A loop tryptophan, followed directly by an isoleucine, a lysine and a tyrosine, marks the site where an antibody Fv is modelled on a bacterial MmcQ/YjbR family DNA-binding protein. Every structure and every verdict on binding here comes from computation rather than experiment.

The target: MKKNDLIEYIRTNYGSAPDYPWIKYPDYAVFRHRGNAKWFAIIMSVSADKIGAGDAEKVVDIVNVKAAPEMVGSLRLKDGIYPAYHMNKEHWVTIILDAEFSSEELKSLIDDSYRLTW

The starting antibody: VH: EVQLVQSGAEVKKPGESLKISCKGSGYTLVLPVDGWVRQMPGKGLEWMGDINLEDGRITYSEKFKVQVTISADKSISTAYLQWSSLKASDTAMYYCARSVVKLSEDDDDYSEYWGQGTLVTVSS VL: DIVMTQTPLSLSVTPGQPASISCRSSQSPVHSNGIIWLHWYLQKPGQSPQLLIYKLSNRASGVPDRFSGSGSGTDFTLKISRVEAEDVGVYYCSQETQDLVTFGQGTKVEIK

In silico complex, binder last:
Amino acid sequence: MKKNDLIEYIRTNYGSAPDYPWIKYPDYAVFRHRGNAKWFAIIMSVSADKIGAGDAEKVVDIVNVKAAPEMVGSLRLKDGIYPAYHMNKEHWVTIILDAEFSSEELKSLIDDSYRLTW
Amino acid sequence: EVQLVQSGAEVKKPGESLKISCKGSGYTLVLPVDGWVRQMPGKGLEWMGDINLEDGRITYSEKFKVQVTISADKSISTAYLQWSSLKASDTAMYYCARSVVKLSEDDDDYSEYWGQGTLVTVSS
Amino acid sequence: DIVMTQTPLSLSVTPGQPASISCRSSQSPVHSNGIIWLHWYLQKPGQSPQLLIYKLSNRASGVPDRFSGSGSGTDFTLKISRVEAEDVGVYYCSQETQDLVTFGQGTKVEIK
Repeated sequence: MKKNDLIEYIRTNYGSAPDYPWIKYPDYAVFRHRGNAKWFAIIMSVSADKIGAGDAEKVVDIVNVKAAPEMVGSLRLKDGIYPAYHMNKEHWVTIILDAEFSSEELKSLIDDSYRLTW
Repeated sequence: EVQLVQSGAEVKKPGESLKISCKGSGYTLVLPVDGWVRQMPGKGLEWMGDINLEDGRITYSEKFKVQVTISADKSISTAYLQWSSLKASDTAMYYCARSVVKLSEDDDDYSEYWGQGTLVTVSS
Repeated sequence: DIVMTQTPLSLSVTPGQPASISCRSSQSPVHSNGIIWLHWYLQKPGQSPQLLIYKLSNRASGVPDRFSGSGSGTDFTLKISRVEAEDVGVYYCSQETQDLVTFGQGTKVEIK
């Protein structure tokens, strides 16, 4: 699932429009619960070497999601899931947004993050 | 508390080199971007460029692209602005400005911090 | 490069009265994500600039609600509903599109 498809999916299924809190990172999007404003997904574009997914010349789209602490270790063993970028690595994971990562698994992980941040 | 502390005022002669600094403190788990802004005496603000302290990506204003070098040392949260050969027209106040966003599950708003300025005087 | 043009360049205001500063951009500062990356700063006498308004209309932390930003297209406005003595200084608009930043010339606000 690509970045723009994910943005629309979250807007439609969770009623959460993206917020852009970083002036210097105008494409970085934060998705919040409407009730408590907690973050449940953060979309970024980063150099692939920053997450261990390639070299510095390749830019990749990612999403950070919260995961159960007991599942973080096993999730990071899956292709396309990495230690959280700029988030607490005990509670968050980074998922690559490309055509190869399962859309069904991505939606499930987004739903888990939504429930964990309730 | 987030603080940006710039290096002290400089009095230089034309042709000399100079490197001024901007050190940040009081933040963690952030995406800091340091921007440099010139203010000539009695004039307005001019953006010179910025550097992402996390990945070292630099963007220059076209006006300043060949006049200065922007760099950083991430390990000490410090950004630098450097001239290889100063001119009298470089006499100005130089500000660093740093956008700092705390990436956490709590709702922290955008924050932008400015250093106190470094006055650079270039005269014979 | 986007040119930012402020009017007026100087403004003398009686305390308690409203003030309005206009900023016109040579092209729209709307990013491809639909956000208008237009900001307002205040530089008080002898101080560093400080952010007042970001992304068109959002007040920065600690900024009083007498400050408001608005606009569309290429025309933007900063309003101060009741000017106070502490509001003296030079106001700048700025835009940030594709990591390039430009400032307006500044508007000096004084109390008369």

Numbering runs sequentially along each chain, without an antibody scheme. Antibody residues are marked heavy or light, and all others belong to the target. At the start, heavy V101, heavy L103 and light W37 lie against W22, while heavy D50 and light E96 form salt bridges with K24. Each mutant is made from the reference, the best design so far, and compared with it.

What does light L100S do in CDR-L3?

Result: It is predicted to be helpful and becomes the reference. The leucine has no steady contact, and the small, polar serine only grazes K24. The pose shifts, however: heavy L31 reaches W22, the heavy P32 backbone hydrogen-bonds to Y25, and heavy N52 bonds to the K24 backbone. Heavy Y110 leaves P21 and I23, and heavy E54 stops packing against H86. The benefit is probably indirect, through how the antibody sits.

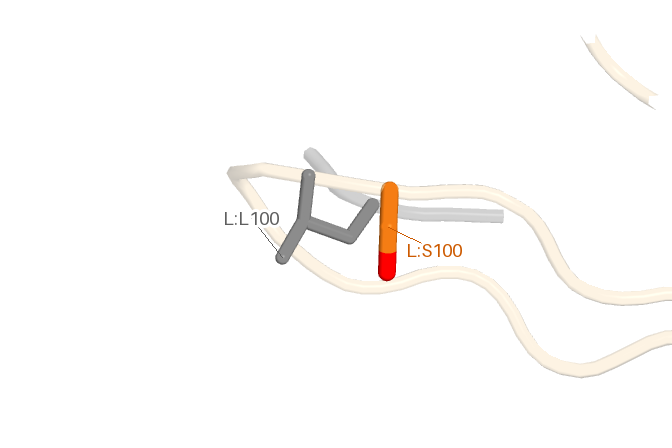
Light L100S, with the old binder laid onto the new pose, has its old side chain in gray and its new one in orange; target residues, blue in other close-ups, are too distant to draw. In every panel, a dashed line is a polar contact in that particular model; a bond that most other predictions lack is treated as absent in the text.

How does heavy R57Q + heavy V101K fare?

Result: The pair is predicted to be harmful, so the reference stands. In CDR-H2, glutamine gives up the arginine's hydrogen bond to the K24 backbone. In CDR-H3, a valine against W22 becomes a lysine against W39. The pose moves, and heavy P32 loses its bond to Y25. Either change could be responsible, since each removes a contact with the W22 loop.

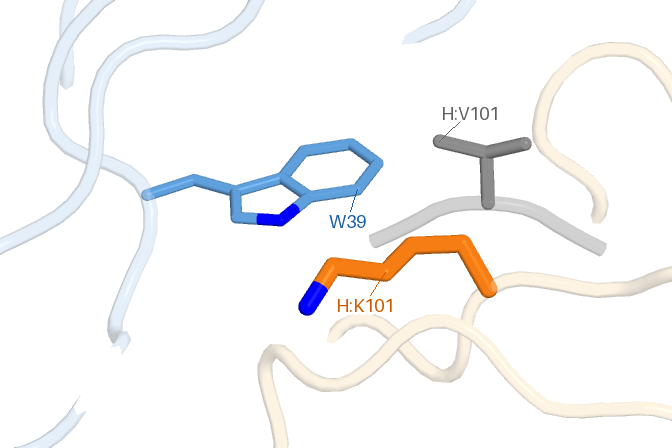
Heavy V101K beside target W39, with the old binder laid onto the new pose.

What about heavy V33L + heavy D108T?

Result: This mutant is predicted to be harmful and is dropped. The CDR-H1 leucine rests against K24 as valine does, and the CDR-H3 threonine packs against W39, which aspartate only skims. In the shifted pose heavy T59 bonds to K24, but heavy P32 and heavy N52 lose their hydrogen bonds to Y25 and the K24 backbone, respectively. Those losses may outweigh the added packing.

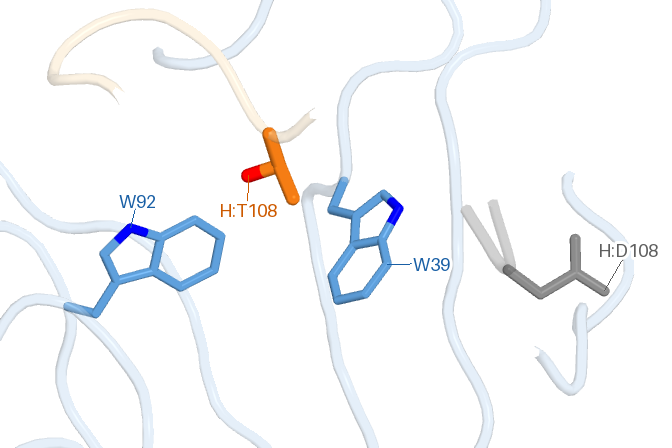
Heavy D108T with target W39 and W92, the old binder overlaid on the new pose.

What comes of heavy E54I + light D99L?

Result: Together they are predicted to be harmful, and neither is kept. Heavy E54, in CDR-H2, lies against Y25 and Y85 and hydrogen-bonds to Y85 and H86. An isoleucine side chain cannot make such bonds, and this one scarcely reaches those residues. The CDR-L3 change loses only a faint touch on K24, making the heavy change the likelier cause.

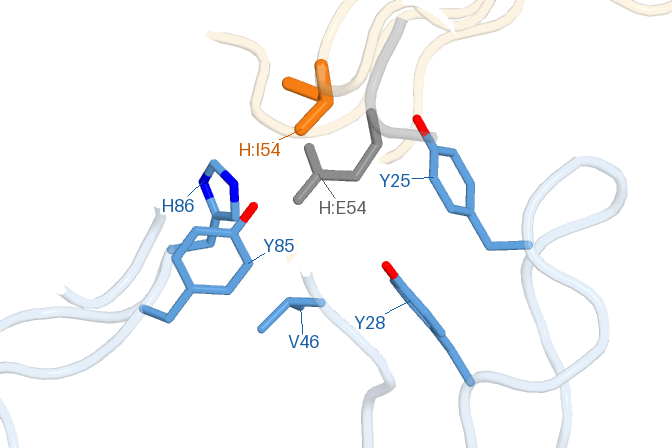
Heavy E54I among target Y25, Y28, V46, Y85 and H86.

Does light H31Y make a difference in CDR-L1?

Result: It is predicted to be harmless, with no clear gain, and the reference keeps histidine. Tyrosine packs against I23, where histidine only brushes Y20 and I23, and light Q98 also meets I23. Extra packing here appears to add little.

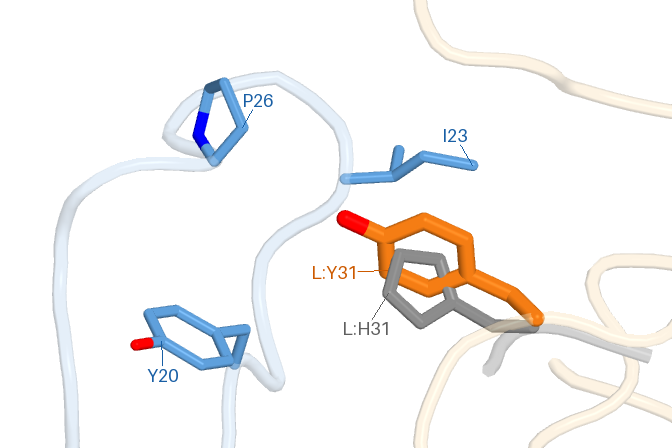
Light H31Y near target Y20, I23 and P26.

What happens with heavy E105W in CDR-H3?

Result: The change is predicted to be harmful and is discarded. The glutamate forms a salt bridge with K66, lies against K66 and W92, and bonds backbone to backbone with W39. With tryptophan, the antibody cannot be placed reliably, so its new contacts are unknown. Lost charge and added bulk are both plausible causes.

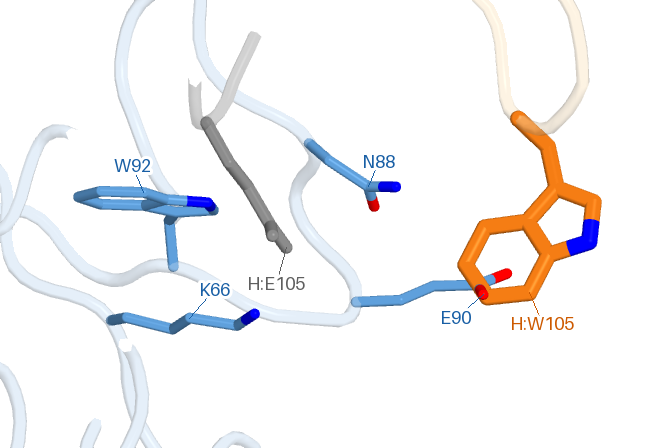
Heavy E105W, laid onto the earlier design's pose, with target K66, N88, E90 and W92.

And heavy V101I, in the same loop?

Result: It is predicted to be harmless, leaving the reference as it is. Isoleucine sits against W22 just as valine does. Both are branched and hydrophobic, and the extra carbon seems to be tolerated without finding anything new to touch.

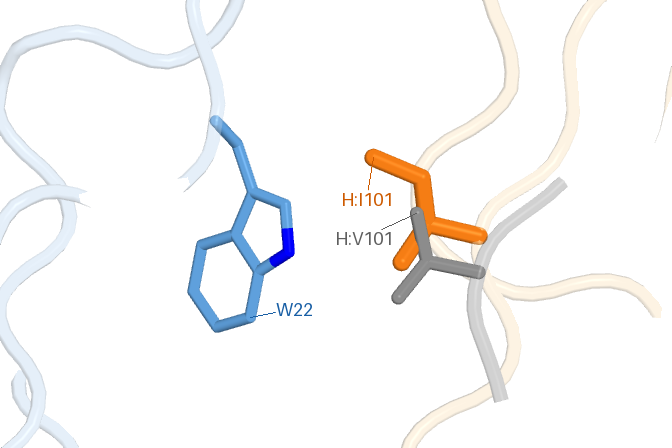
Heavy V101I next to target W22.

How does CDR-H1 respond to heavy L29D + heavy P32A?

Result: This pair is predicted to be helpful, and both changes enter the reference. Aspartate keeps the leucine's marginal contact with H86 and also approaches K89, whose positive charge may suit it. Alanine preserves the proline's backbone bond to Y25. Elsewhere, heavy L31 trades W22 for H86, heavy E105 bonds to H91 and light E96 gains a salt bridge with K24, while heavy N52 loses its bond to Y25. Neither change can be credited alone.

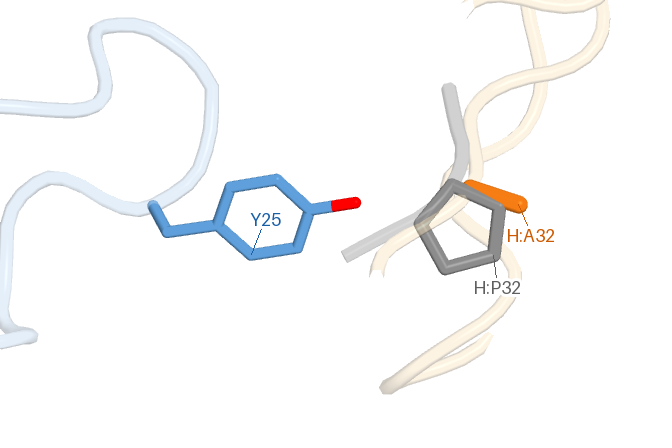
Heavy P32A beside target Y25.

What is the effect of heavy S104L in CDR-H3?

Result: The swap is predicted to be harmless but is not carried forward. Serine and leucine alike hardly reach W39 and M87, so the larger hydrophobic group apparently finds nothing to fill. Heavy D29 gains a bond to H86 and heavy V33 meets Y25, while light W37 leaves W22.

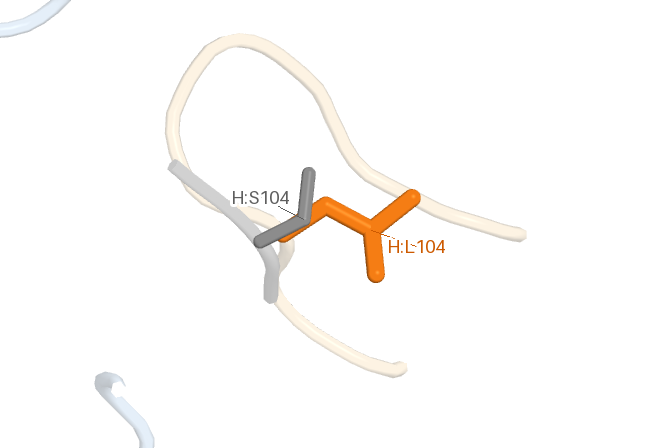
Heavy S104L, with no target residue near enough to draw.

Where does heavy D107L + light N33R lead?

Result: The combination is predicted to be harmful, and the reference stays. Heavy position 107, in CDR-H3, only skims W39 either way. In CDR-L1, arginine turns the asparagine's hydrogen bond with D19 into a salt bridge, but also brings positive charge close to R32. That repulsion may cancel the gain, although removing the aspartate could also matter, and heavy E105 loses its bond to H91.

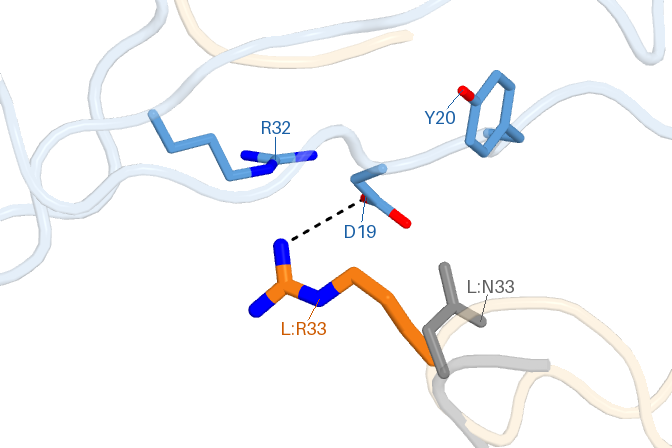
Light N33R with target D19, Y20 and R32.

What does heavy E54Y do?

Result: It is predicted to be very harmful and is rejected. Tyrosine packs against Y85 and H86 but makes none of the glutamate's hydrogen bonds to them. The pose shifts, breaking the bonds from heavy A32 to Y25 and from heavy N52 to the K24 backbone. Because this change comes alone, it suggests that aromatic packing cannot replace a carboxylate here.

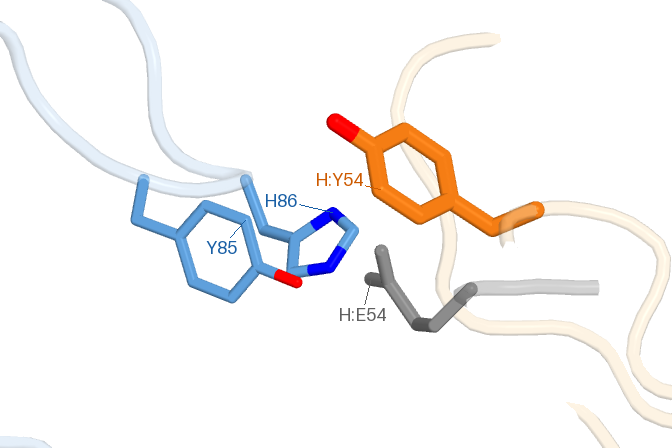
Heavy E54Y with target Y85 and H86, the old binder superimposed on the new pose.

How does heavy V33F compare?

Result: Phenylalanine is predicted to be harmful, so valine remains. Both lie against K24, but light E96 loses its salt bridge to that lysine and heavy E105 its bond to H91, though heavy L31 gains W22. Taken with the earlier mutant containing leucine here, this suggests that a larger side chain disturbs the arrangement around K24.

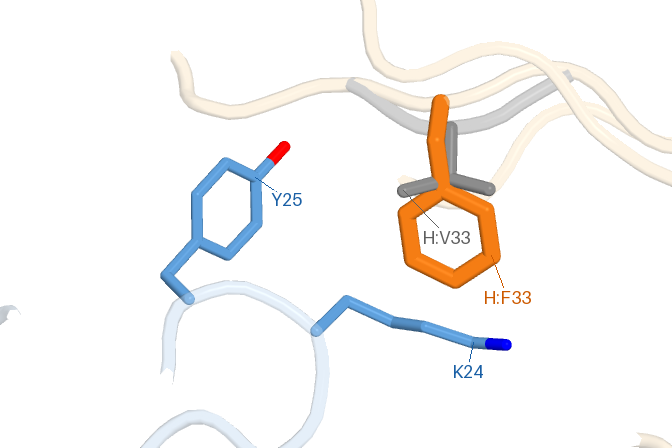
Heavy V33F beside target K24 and Y25.

Does heavy D107N alter anything?

Result: The change is predicted to be harmless, and the reference retains aspartate. Either residue only grazes W39, and heavy E54 picks up a hydrogen bond to Y28. In this reference, the charge at heavy position 107 seems to matter little.

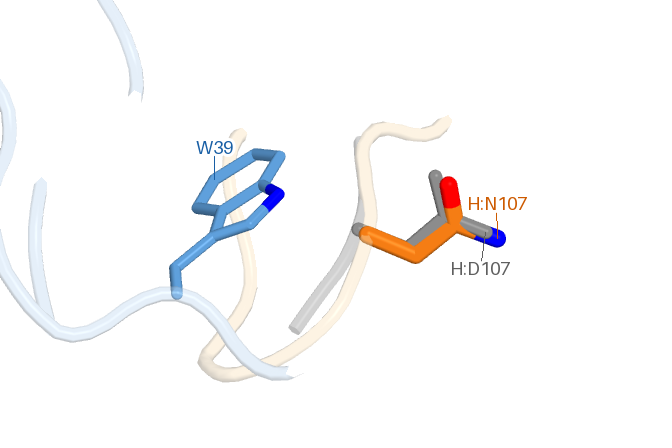
Heavy D107N near target W39.

What follows from heavy E54S + light Q98L?

Result: This mutant is predicted to be strongly harmful and is set aside. Serine bonds to Y25, and through its backbone to K50, but the glutamate's bonds to Y85 and H86 disappear. In CDR-L3, leucine keeps the glutamine's packing against P26 while losing its backbone bond to K24. Both may contribute, although the missing bonds to Y85 and H86 are common to every replacement of heavy E54.

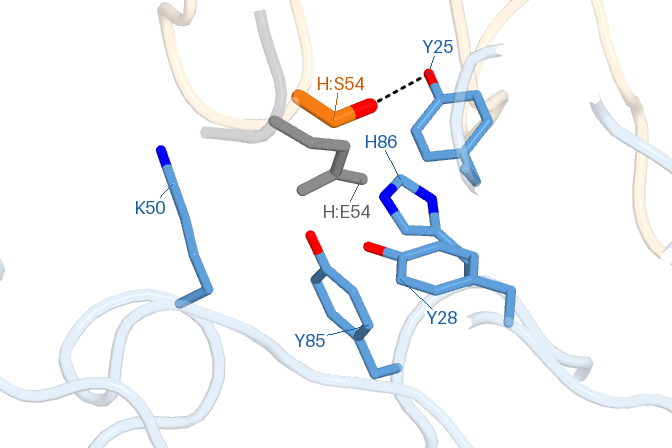
Heavy E54S among target Y25, Y28, K50, Y85 and H86.

What about heavy E105D?

Result: It is predicted to be helpful, giving a new reference. The shorter acid keeps the hydrogen bonds to H91 and W92 but gives up the salt bridge with K66, and heavy E54 gains a bond to Y28. The contacts do not fully explain the improvement. Aspartate may reach the same partners with less flexibility to lose.

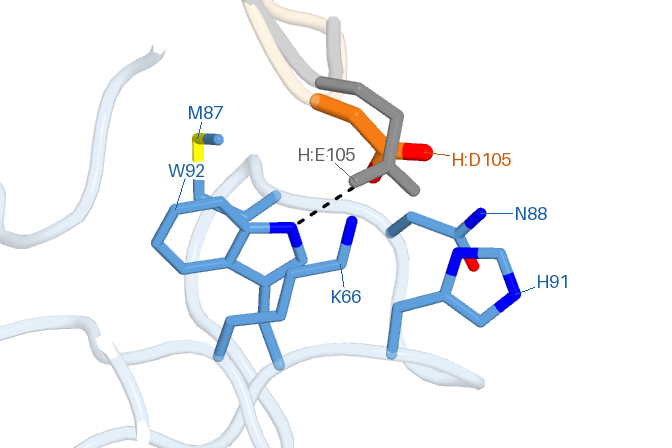
Heavy E105D with target K66, M87, N88, H91 and W92.

How does heavy S104T + heavy D106E turn out in CDR-H3?

Result: The two together are predicted to be helpful and join the reference. Where serine only brushes W39 and M87, threonine makes a backbone hydrogen bond to W39. Glutamate keeps the aspartate's packing against K38 and adds a salt bridge, plausibly through its longer reach. Heavy D105 also gains a backbone bond to W39, and heavy D107 pairs with R32. The whole stretch seems better seated, though the share of each change is unknown.

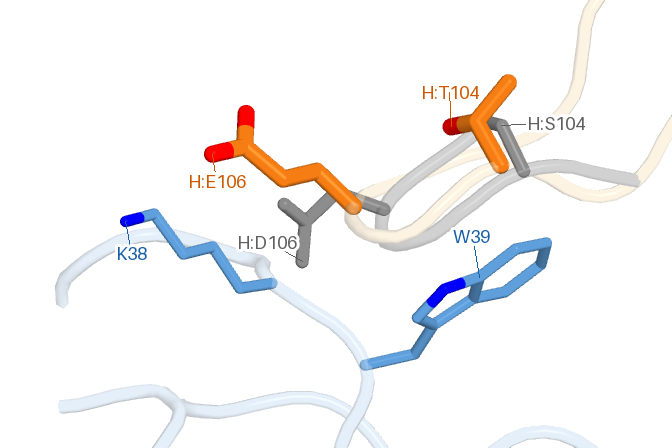
Heavy S104T + heavy D106E beside target K38 and W39.

What does heavy L31F do in CDR-H1?

Result: It is predicted to be harmless, without a clear advantage, and leucine stays. Phenylalanine keeps the contacts with W22, Y25, Y28 and H86 and extends to M44. Heavy N52 exchanges its bond to the K24 backbone for one to Y25, heavy A32 loses its bond to Y25, and heavy V33 leaves K24. Gains and losses appear to balance.

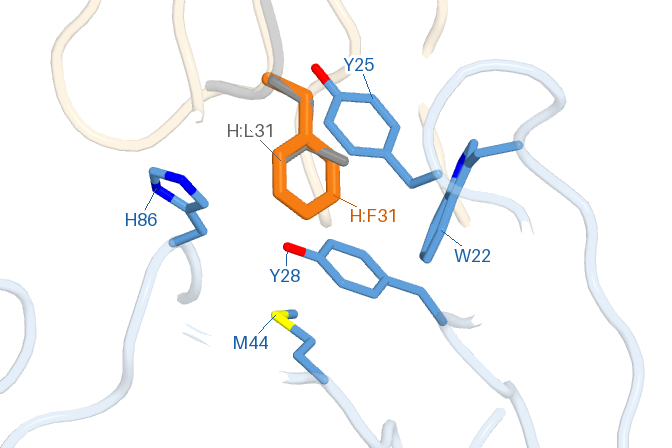
Heavy L31F among target W22, Y25, Y28, M44 and H86.

The best design overall carries light L100S + heavy L29D + heavy P32A + heavy S104T + heavy E105D + heavy D106E. It is predicted to be far better than the start, and its interface is modelled with confidence.

Its sequence: VH: EVQLVQSGAEVKKPGESLKISCKGSGYTDVLAVDGWVRQMPGKGLEWMGDINLEDGRITYSEKFKVQVTISADKSISTAYLQWSSLKASDTAMYYCARSVVKLTDEDDDYSEYWGQGTLVTVSS VL: DIVMTQTPLSLSVTPGQPASISCRSSQSPVHSNGIIWLHWYLQKPGQSPQLLIYKLSNRASGVPDRFSGSGSGTDFTLKISRVEAEDVGVYYCSQETQDSVTFGQGTKVEIK

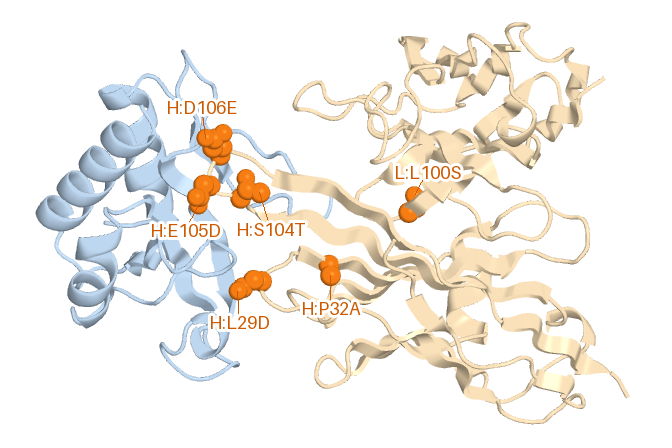
The whole final complex, with the target pale blue, the binder pale orange and the side chains that differ from the start as orange spheres.

What, then, does this target want from a binder?

The predictions favor hydrophobic cover for W22 and its neighbours, supplied by heavy L31, heavy V101, heavy L103 and light W37. Somewhat larger residues at heavy 31 and heavy 101 are tolerated without benefit. Around K24 they favor a compact valine at heavy 33, an acid at heavy 50, and hydrogen bonds from heavy N52, heavy R57 and the light Q98 backbone.

They also favor well-placed acids: glutamate at heavy 54 for Y85 and H86, and the shorter aspartate at heavy 105 for H91 and W92. Heavy D29 facing K89, heavy E106 facing K38 and heavy T104 beside W39 fit as well, though each is supported only as part of a pair. Light 100 does better with serine than leucine.

The predictions argue against replacing heavy E54, adding bulk at heavy 33 or heavy 105, and probably bringing positive charge near R32. They give little reason to add hydrophobic contact at the cost of existing hydrogen bonds.